# Mutating a minibinder against Mytilus edulis endoglucanase

The target is endoglucanase from Mytilus edulis.

Target sequence: NQKCSGNPRRYNGKSCASTTNYHDSHKGACGCGPASGDAQFGWNAGSFVAAASQMYFDSGNKGWCGQHCGQCIKLTTTGGYVPGQGGPVREGLSKTFMITNLCPNIYPNQDWCNQGSQYGGHNKYGYELHLDLENGRSQVTGMGWNNPETTWEVVNCDSEHNHDHRTPSNSMYGQCQCAHQ

Starting binder sequence: MKATKEDYEQTVQLLEAQADAIPSASDSQRMTIGRYVKMLGDSLEETSELKRLAREAYAIAEVLRSGRKVKDPEKVVRDLRELIEKLRRKL

Here is the predicted structure of the unmutated complex.
């Protein structure tokens, strides 16, 4: 079912990422919510945002305000998925997610979000990056995405926001605490 | 699936780095650290030889995740470091 191959996995010359989705209502490790309390901004819950796996988020050592907070990642489906862990989706569908949270290297996330040296720089399934996609308003499952395998690339947030407003703008990220770190 | 020794070693490393931040952490950072400590507690609860330590993790997590300012953040740091040390002795 996986279309990406190699170590770490690639597809048509591009690096691959695994995905899952989540909904927990907390502002997350980039601080995207009001200054007090634990709630996230409404736009964070309903936008294309993601929790990045530990090594990509912060090089494995911070858990807060990682170096890629606010970065936008364009995901393009391969049509593949990890057997038993996802489902089929059409190849070539693209959506861009802003990193606003950490998928921490703490049980039970290690299979997906540990890209440490004991696995050779990729998670258990062969991916150098995992993104856990915000689904608080069914923005991921509503597209028919069921933990799809993707390729990934860094893109400009504002360009993507102008194309699809569900991707946050740099101005929206500016509301997050980690934008001022 | 149970956390491995290597999983716990990486978790400990992360939490040690976070412990130093607790006294000066914003509410948001403190609560975020509390969620990681709660996740450690969940992992310990599922590991029979480490299950007793889960209660200590949950107690620390509850203090960090509360809506109120921590009265004694240095005590929370000491409690977290003691938990980490106890865990290391069992690994």
């Amino acid at each position: 079912n996986q279309k990406c191959s190699g170590n770490p996995r690639r597809y048509n010359g591009k690096s691959c990422a695994s995905t899952t989705n989540y909904h927990d209502s907390h502002k997350g490790a980039c601080g995207c919510g009001p200054a007090s309390g634990d709630a996230q901004f409404g736009w964070n819950a309903g936008s294309f945002v993601a929790a990045a796996s530990q090594m990509y988020f912060d090089s494995g050592n911070k858990g807060w305000c990682g170096q890629h907070c606010g970065q936008c990642i364009k995901l393009t489906t391969t049509g593949g998925y990890v057997p038993g862990q996802g489902g089929p989706v059409r190849e070539g569908l693209s959506k861009t997610f802003m990193i606003t949270n950490l998928c921490p290297n703490i049980y039970p996330n290690q299979d997906w979000c540990n890209q440490g040296s004991q696995y050779g720089g990729h998670n258990k399934y062969g991916y150098e990056l995992h993104l856990d996609l915000e689904n608080g308003r069914s923005q991921v499952t509503g597209m028919g995405w069921n933990n799809p395998e993707t390729t990934w690339e860094v893109v400009n947030c504002d360009s993507e926001h102008n194309h699809d407003h569900r991707t946050p703008s740099n101005s929206m990220y500016g509301q997050c605490q980690c934008a001022h770190q | 699936m149970k956390a491995t020794k290597e999983d716990y070693e990486q978790t400990v490393q992360l939490l040690e780095a976070q412990a130093d931040a607790i006294p000066s952490a914003s509410d948001s950072q403190r609560m975020t650290i509390g969620r990681y400590v709660k996740m450690l507690g969940d992992s310990l609860e599922e590991t029979s030889e480490l299950k007793r330590l889960a209660r200590e993790a949950y107690a620390i997590a509850e203090v960090l995740r509360s809506g109120r300012k921590v009265k004694d953040p240095e005590k929370v740091v000491r409690d977290l470091r003691e938990l980490i040390e106890k865990l290391r002795r069992k690994l």

All structures here are computed, and every effect on binding is a prediction from how a model scores the interface, not a measurement.

## Trial 1: E to Y at position 46

Q: The reference, meaning the best design so far, is the starting binder. What does E to Y at position 46, in its second helix, do?

A: The mutant is inferior by the score and is dropped. Like the glutamate, the tyrosine only grazes target Y107. Binder M1 and A3 lose their contacts with that residue, which may outweigh new hydrogen bonds elsewhere.

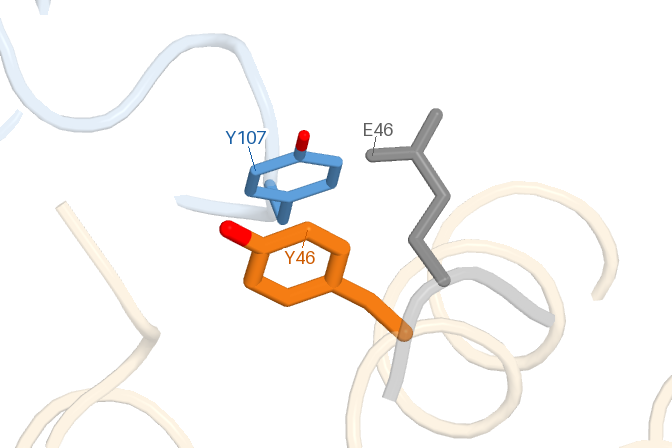
E to Y at position 46 beside target Y107, with the old side chain gray, the new one orange and the target blue. In every panel, a dashed line is a polar contact in that particular model; the description keeps to bonds found in a majority of the models.

## Trial 2: A to F at position 3

Q: How does A to F at position 3, in the binder's opening loop, fare?

A: It is probably inferior by the score, so alanine stays. The ring keeps alanine's contact with target Y107 and reaches target Q110, but binder M1 and Q10 each lose a hydrogen bond, possibly the price of fitting it in.

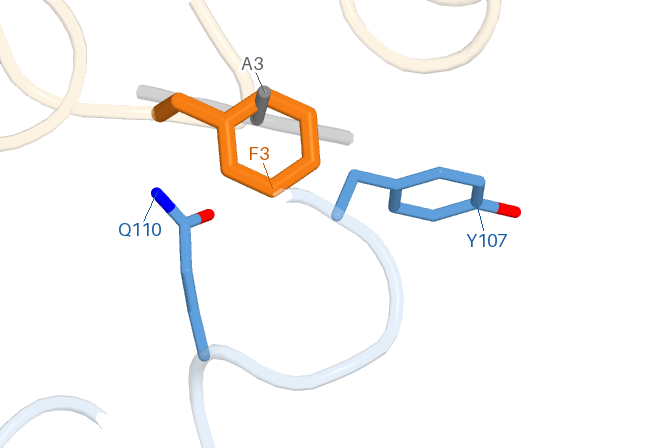
A to F at position 3, with target Y107 and Q110.

## Trial 3: D to N at position 27, R to F at position 35

Q: What follows from D to N at position 27 and R to F at position 35, both in helix 2?

A: The score is about level, and the reference stands. Binder N27 hydrogen-bonds to the backbone of target A35, which aspartate only brushes. Binder F35 still rests on target H26 but cannot make arginine's salt bridge to target D38. Gain and loss may cancel.

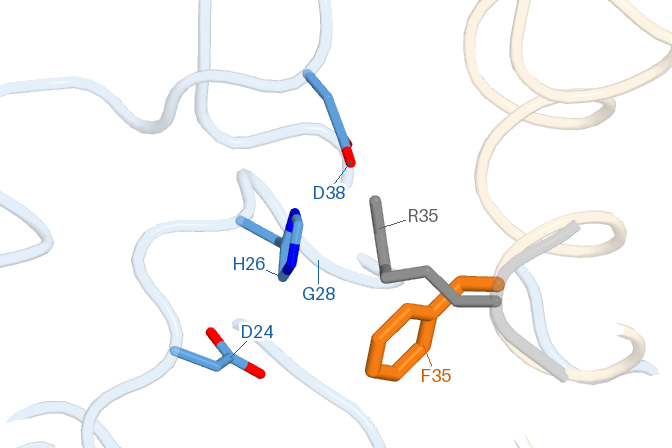
R to F at position 35, with target D24, H26, G28 and D38.

## Trial 4: A to V at position 3, T to D at position 11

Q: How do A to V at position 3, in the loop, and T to D at position 11, in helix 1, compare with the reference?

A: They are far inferior by the score and are discarded. Valine touches target Y107 as alanine does. Aspartate gains a hydrogen bond to target Q110 while inheriting threonine's place against target I106. A charge beside that nonpolar side chain could be costly, though neither mutation is tested alone.

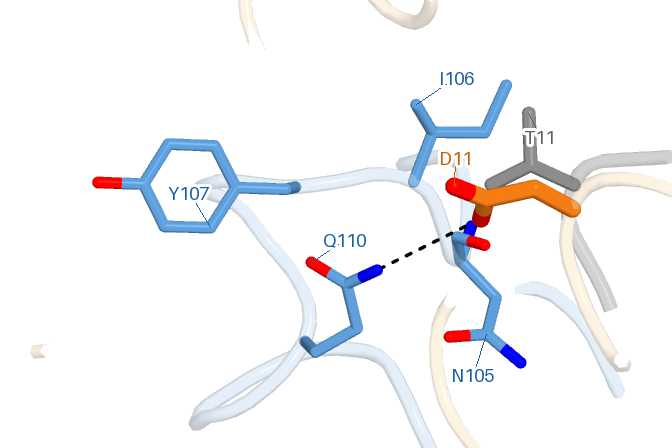
T to D at position 11, with target N105, I106, Y107 and Q110.

## Trial 5: S to M at position 28, E to L at position 46

Q: What happens when helix 2 takes S to M at position 28 and E to L at position 46?

A: By the score the pair is far inferior, and neither is kept. Methionine touches more of the target, adding G31 and C178, but forfeits serine's hydrogen bonds to target K27 and Q177. Leucine finds no lasting contact, where glutamate skims target Y107. The missing bonds are a plausible cause.

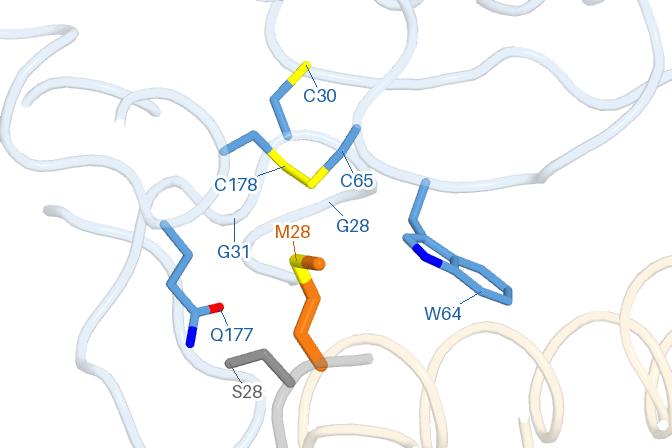
S to M at position 28, with target G31, W64, Q177 and C178.

## Trial 6: S to Y at position 28

Q: What about S to Y at position 28, on its own?

A: Tyrosine is inferior by the score, so serine remains. It hydrogen-bonds to the target backbone at G28, A29 and G31, replacing serine's bonds to target K27 and Q177. Binder T32 and Y36 both lose packing, suggesting that bulk here disturbs the fit further along the helix.

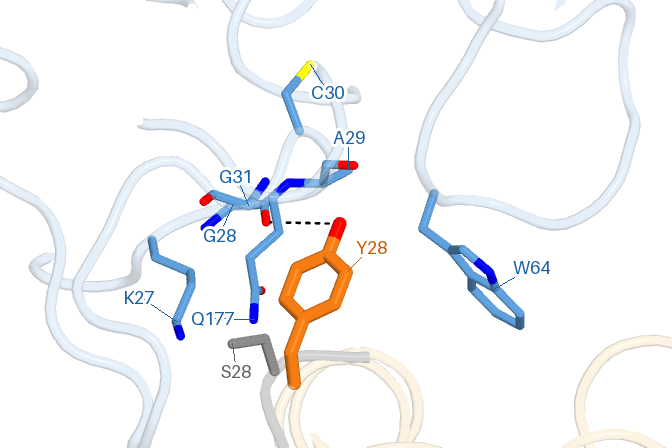
S to Y at position 28, with target K27, G28, A29, G31, W64 and Q177.

## Trial 7: L to Y at position 14

Q: How does the design respond to L to Y at position 14, in helix 1?

A: It is far inferior by the score, and the reference holds. Leucine leans on target I106, while tyrosine also reaches target Q54, L102 and P104. However, binder Q18 and Y36 lose their hydrogen bonds to the backbone of target K62 and G63. The hydroxyl-tipped ring may be too long or too polar for this largely nonpolar patch.

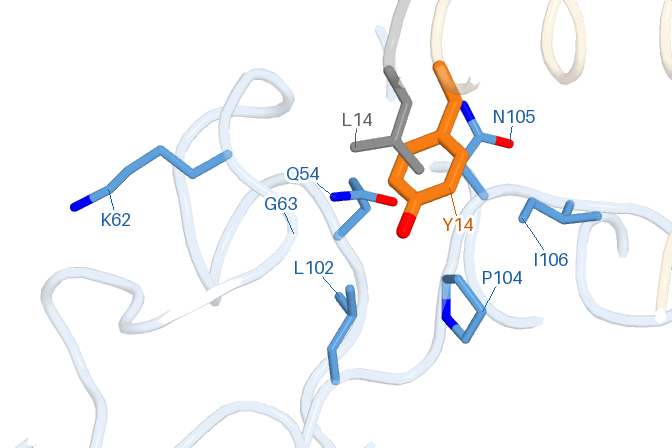
L to Y at position 14, with target Q54, L102, P104 and I106.

## Trial 8: E to V at position 46

Q: Where does E to V at position 46 leave the design?

A: It is roughly tied by the score, and glutamate is retained. Valine settles against target Y107, which glutamate hardly reaches, and hydrogen bonds along helix 1 rearrange. The added nonpolar contact seems to be worth little overall.

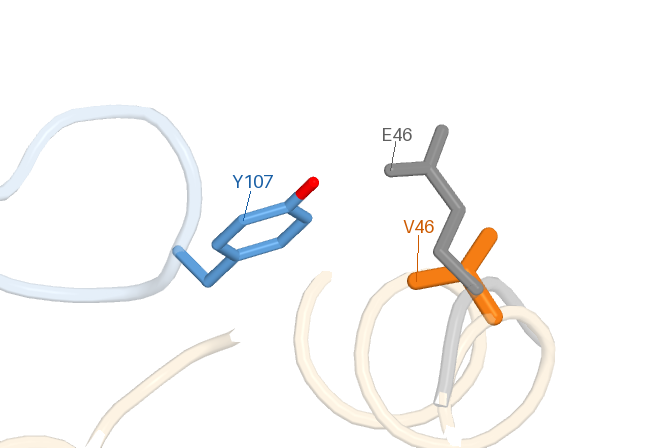
E to V at position 46, with target Y107.

## Trial 9: M to Y at position 31

Q: What is the effect of M to Y at position 31, in helix 2?

A: The score is essentially unchanged, so methionine stays. Both side chains lie against target G37 and D38, suggesting that this surface accepts a flexible chain or a ring about equally.

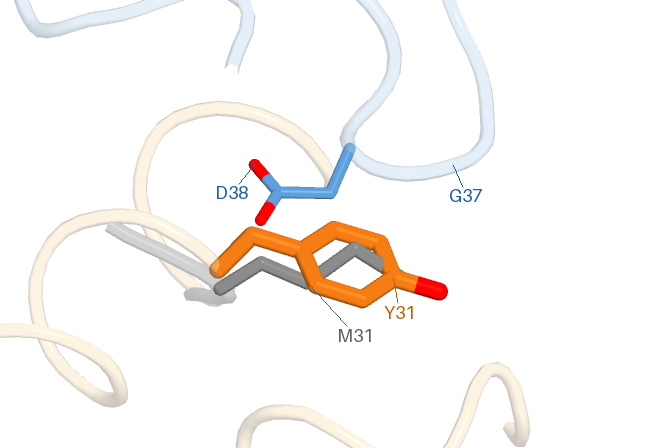
M to Y at position 31, with target G37 and D38.

## Trial 10: M to F at position 39

Q: Further along helix 2, how does M to F at position 39 do?

A: It proves far inferior by the score and is set aside. Phenylalanine keeps methionine's contacts with target P104 and I106 and adds P108, but binder Y36 comes away from target I106. A rigid ring may crowd a space to which methionine can adapt.

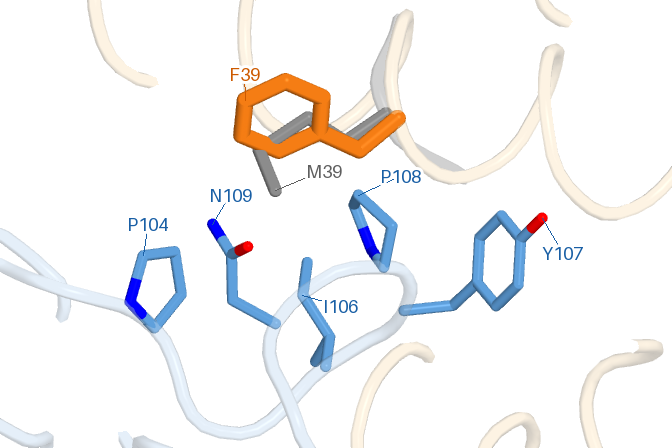
M to F at position 39, with target P104, I106 and P108.

## Trial 11: Y to V at position 36, S to R at position 43

Q: What comes of Y to V at position 36 with S to R at position 43, both in helix 2?

A: The result is far inferior by the score and is not carried forward. In the reference, binder Y36 hydrogen-bonds to the backbone of target G63 and covers target L102, P104 and I106, while binder S43 meets target Y107. The mutant cannot be placed reliably, so its contacts are unknown. Losing the ring, adding a long charged chain, or both could be responsible.

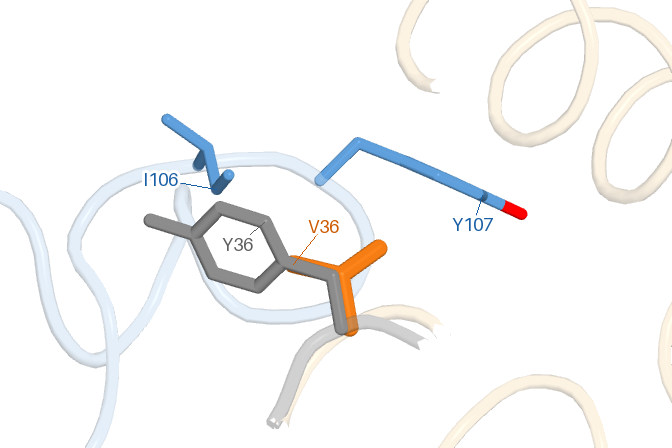
Y to V at position 36, with the old binder laid onto the new pose beside target I106 and Y107.

## Trial 12: T to Y at position 32

Q: How does T to Y at position 32, in helix 2, fare?

A: It is superior by the score and becomes the reference. Threonine touches target A29 and W64, and tyrosine keeps both while extending to target G28 and L102. The ring probably fills room between target loops that threonine leaves empty. Contacts also shift elsewhere: binder D7 gains hydrogen bonds to target N114 and Q118, while binder M1 and A3 leave target Y107.

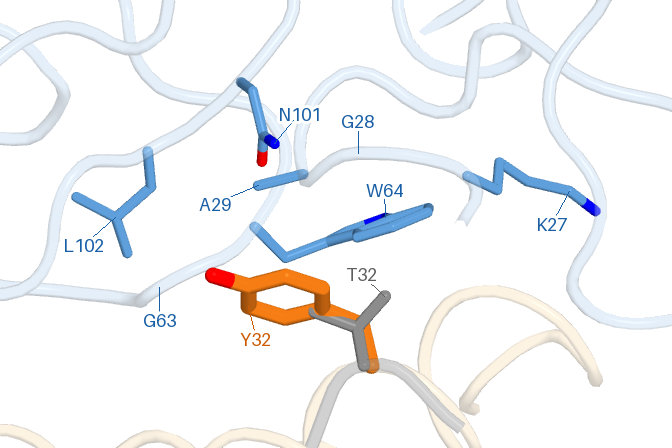
T to Y at position 32, with target G28, A29, W64 and L102.

## Trial 13: S to W at position 28

Q: With binder Y32 in place, what does S to W at position 28 do?

A: The mutant is far inferior by the score, and serine is kept. Tryptophan spreads over more of the target, including C30, C65 and C178, but loses serine's hydrogen bonds to target K27, Q177 and the A35 backbone. The binder also shifts on the target, as might be expected if the ring is too large for the site.

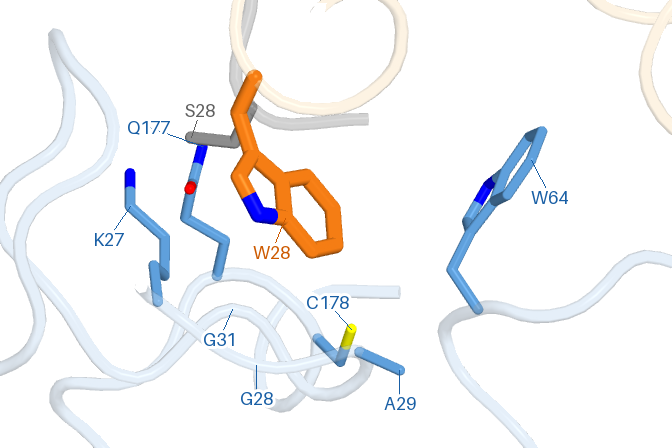
S to W at position 28, with target K27, W64, Q177 and C178.

## Trial 14: Y to H at position 32, M to Y at position 39

Q: How do Y to H at position 32 and M to Y at position 39 work out together?

A: They are far inferior by the score, leaving the reference as it is. Histidine hydrogen-bonds to the backbone of target G63 but no longer reaches target G28 or L102. Binder Y39 stays on target P104 and trades I106 for P108. Either change could hurt, and the second echoes the ring tried in trial 10.

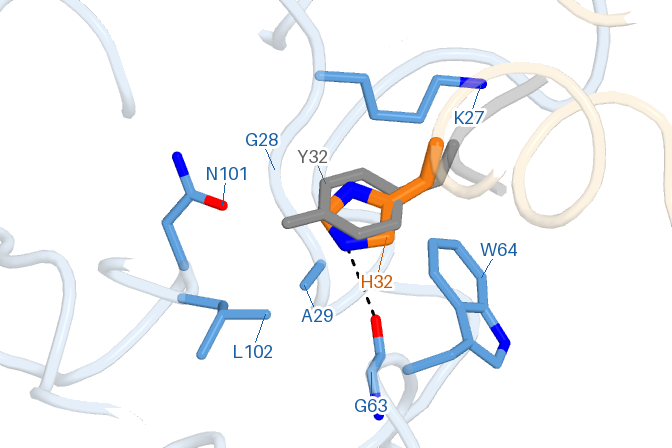
Y to H at position 32, with target G28, A29, G63, W64 and L102.

## Trial 15: Q to Y at position 10, S to L at position 26

Q: What results from Q to Y at position 10, in helix 1, and S to L at position 26, in the loop before helix 2?

A: This pair is far inferior by the score and is dropped. Tyrosine gives up glutamine's hydrogen bond to target N105 for one to Q118, and lies against target Y119. Leucine makes no consistent contact, whereas serine lightly touches target W64 and Q177. The lost bond or an exposed leucine might be the cost, but the trial cannot separate them.

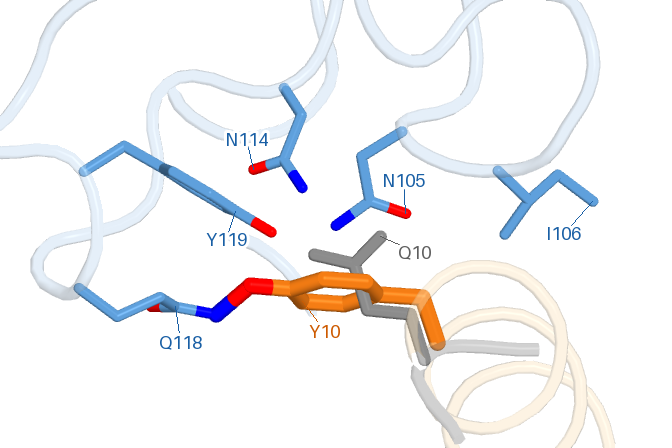
Q to Y at position 10, with the old binder laid onto the new pose beside target N105, Q118 and Y119.

## Trial 16: L to F at position 14, D to E at position 27

Q: What about L to F at position 14 combined with D to E at position 27?

A: The combination is slightly superior by the score, and both mutations enter the reference. Leucine, by now against target N61 and K62, gives way to a ring on target G63, L102 and I106. Where aspartate only brushes target A35, the longer glutamate meets target S36 and hydrogen-bonds to the G37 backbone. Lacking a hydroxyl, phenylalanine may suit the nonpolar patch better than the tyrosine of trial 7, but the surrounding design differs and neither mutation can take sole credit.

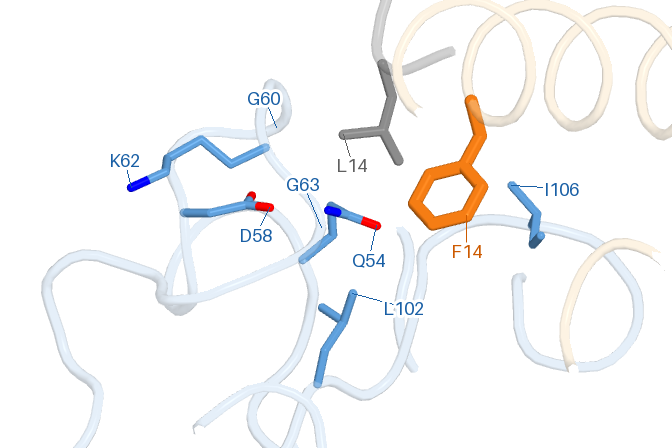
L to F at position 14, with target K62, G63, L102 and I106.

## Trial 17: T to W at position 11, Q to E at position 18

Q: How does helix 1 take T to W at position 11 and Q to E at position 18?

A: By the score the design is inferior, so neither is adopted. Tryptophan, like threonine, contacts only target I106. Glutamate loses glutamine's hydrogen bond to the backbone of target K62, probably because a carboxylate cannot donate one as an amide can. That loss may contribute to the outcome.

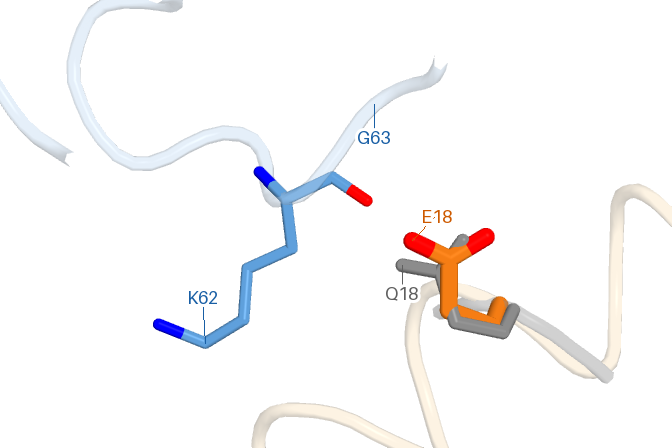
Q to E at position 18, with target K62 and G63.

## Trial 18: S to T at position 43

Q: What does S to T at position 43, in helix 2, do?

A: Threonine is slightly superior by the score and joins the reference. It sits against target Y107 as serine does, and binder F14 gains contact with target P104. The extra methyl group may make a snugger fit, though the contacts say little about why.

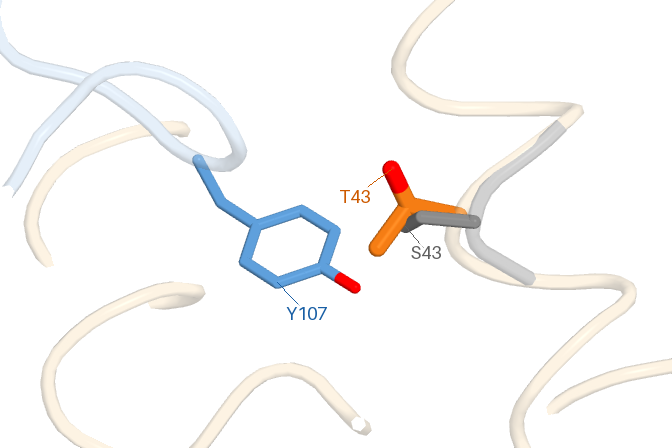
S to T at position 43, with target Y107.

## The resulting design

The overall best design carries L to F at position 14, D to E at position 27, T to Y at position 32 and S to T at position 43. It is far superior to the start by the score, and its interface is predicted with confidence.

Final sequence: MKATKEDYEQTVQFLEAQADAIPSASESQRMYIGRYVKMLGDTLEETSELKRLAREAYAIAEVLRSGRKVKDPEKVVRDLRELIEKLRRKL

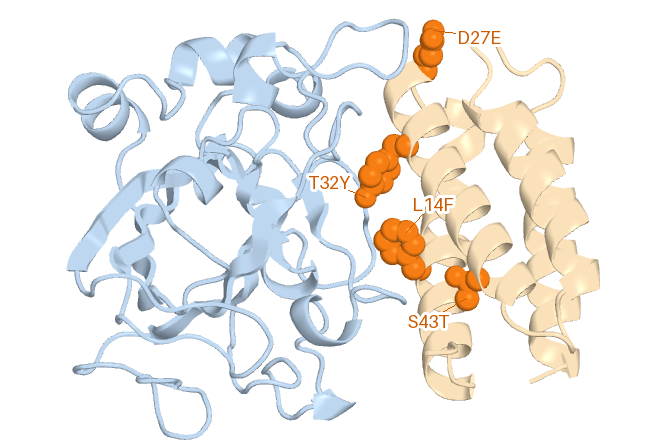
The whole final complex, with the target pale blue, the binder pale orange and the side chains that differ from the start as orange spheres.

## What this target wants from a binder

The predictions favor aromatic and nonpolar packing on the target loops around W64, L102, P104 and I106. Binder Y32 has the clearest support, working alongside F14, Y36 and a flexible M39. A small threonine at binder position 43 suits target Y107.

Around this core, the favored design keeps polar links: binder S28 to target K27 and Q177, binder Q10 to target N105, and binder Q18 and E27 to the target backbone. Binder R35 pairs with target D38, although that salt bridge may be dispensable. Binder position 31 tolerates tyrosine, and position 46 tolerates valine.

The predictions argue against bulk at binder position 28, rings at 39, tyrosine at 14 or 46 and probably phenylalanine at 3. Acidic residues at 11 or 18, valine at 36 and arginine at 43 are suspect, though each appears only in a double mutation. Touching more of the target often fails to improve predicted binding when existing hydrogen bonds or neighboring packing are lost in exchange.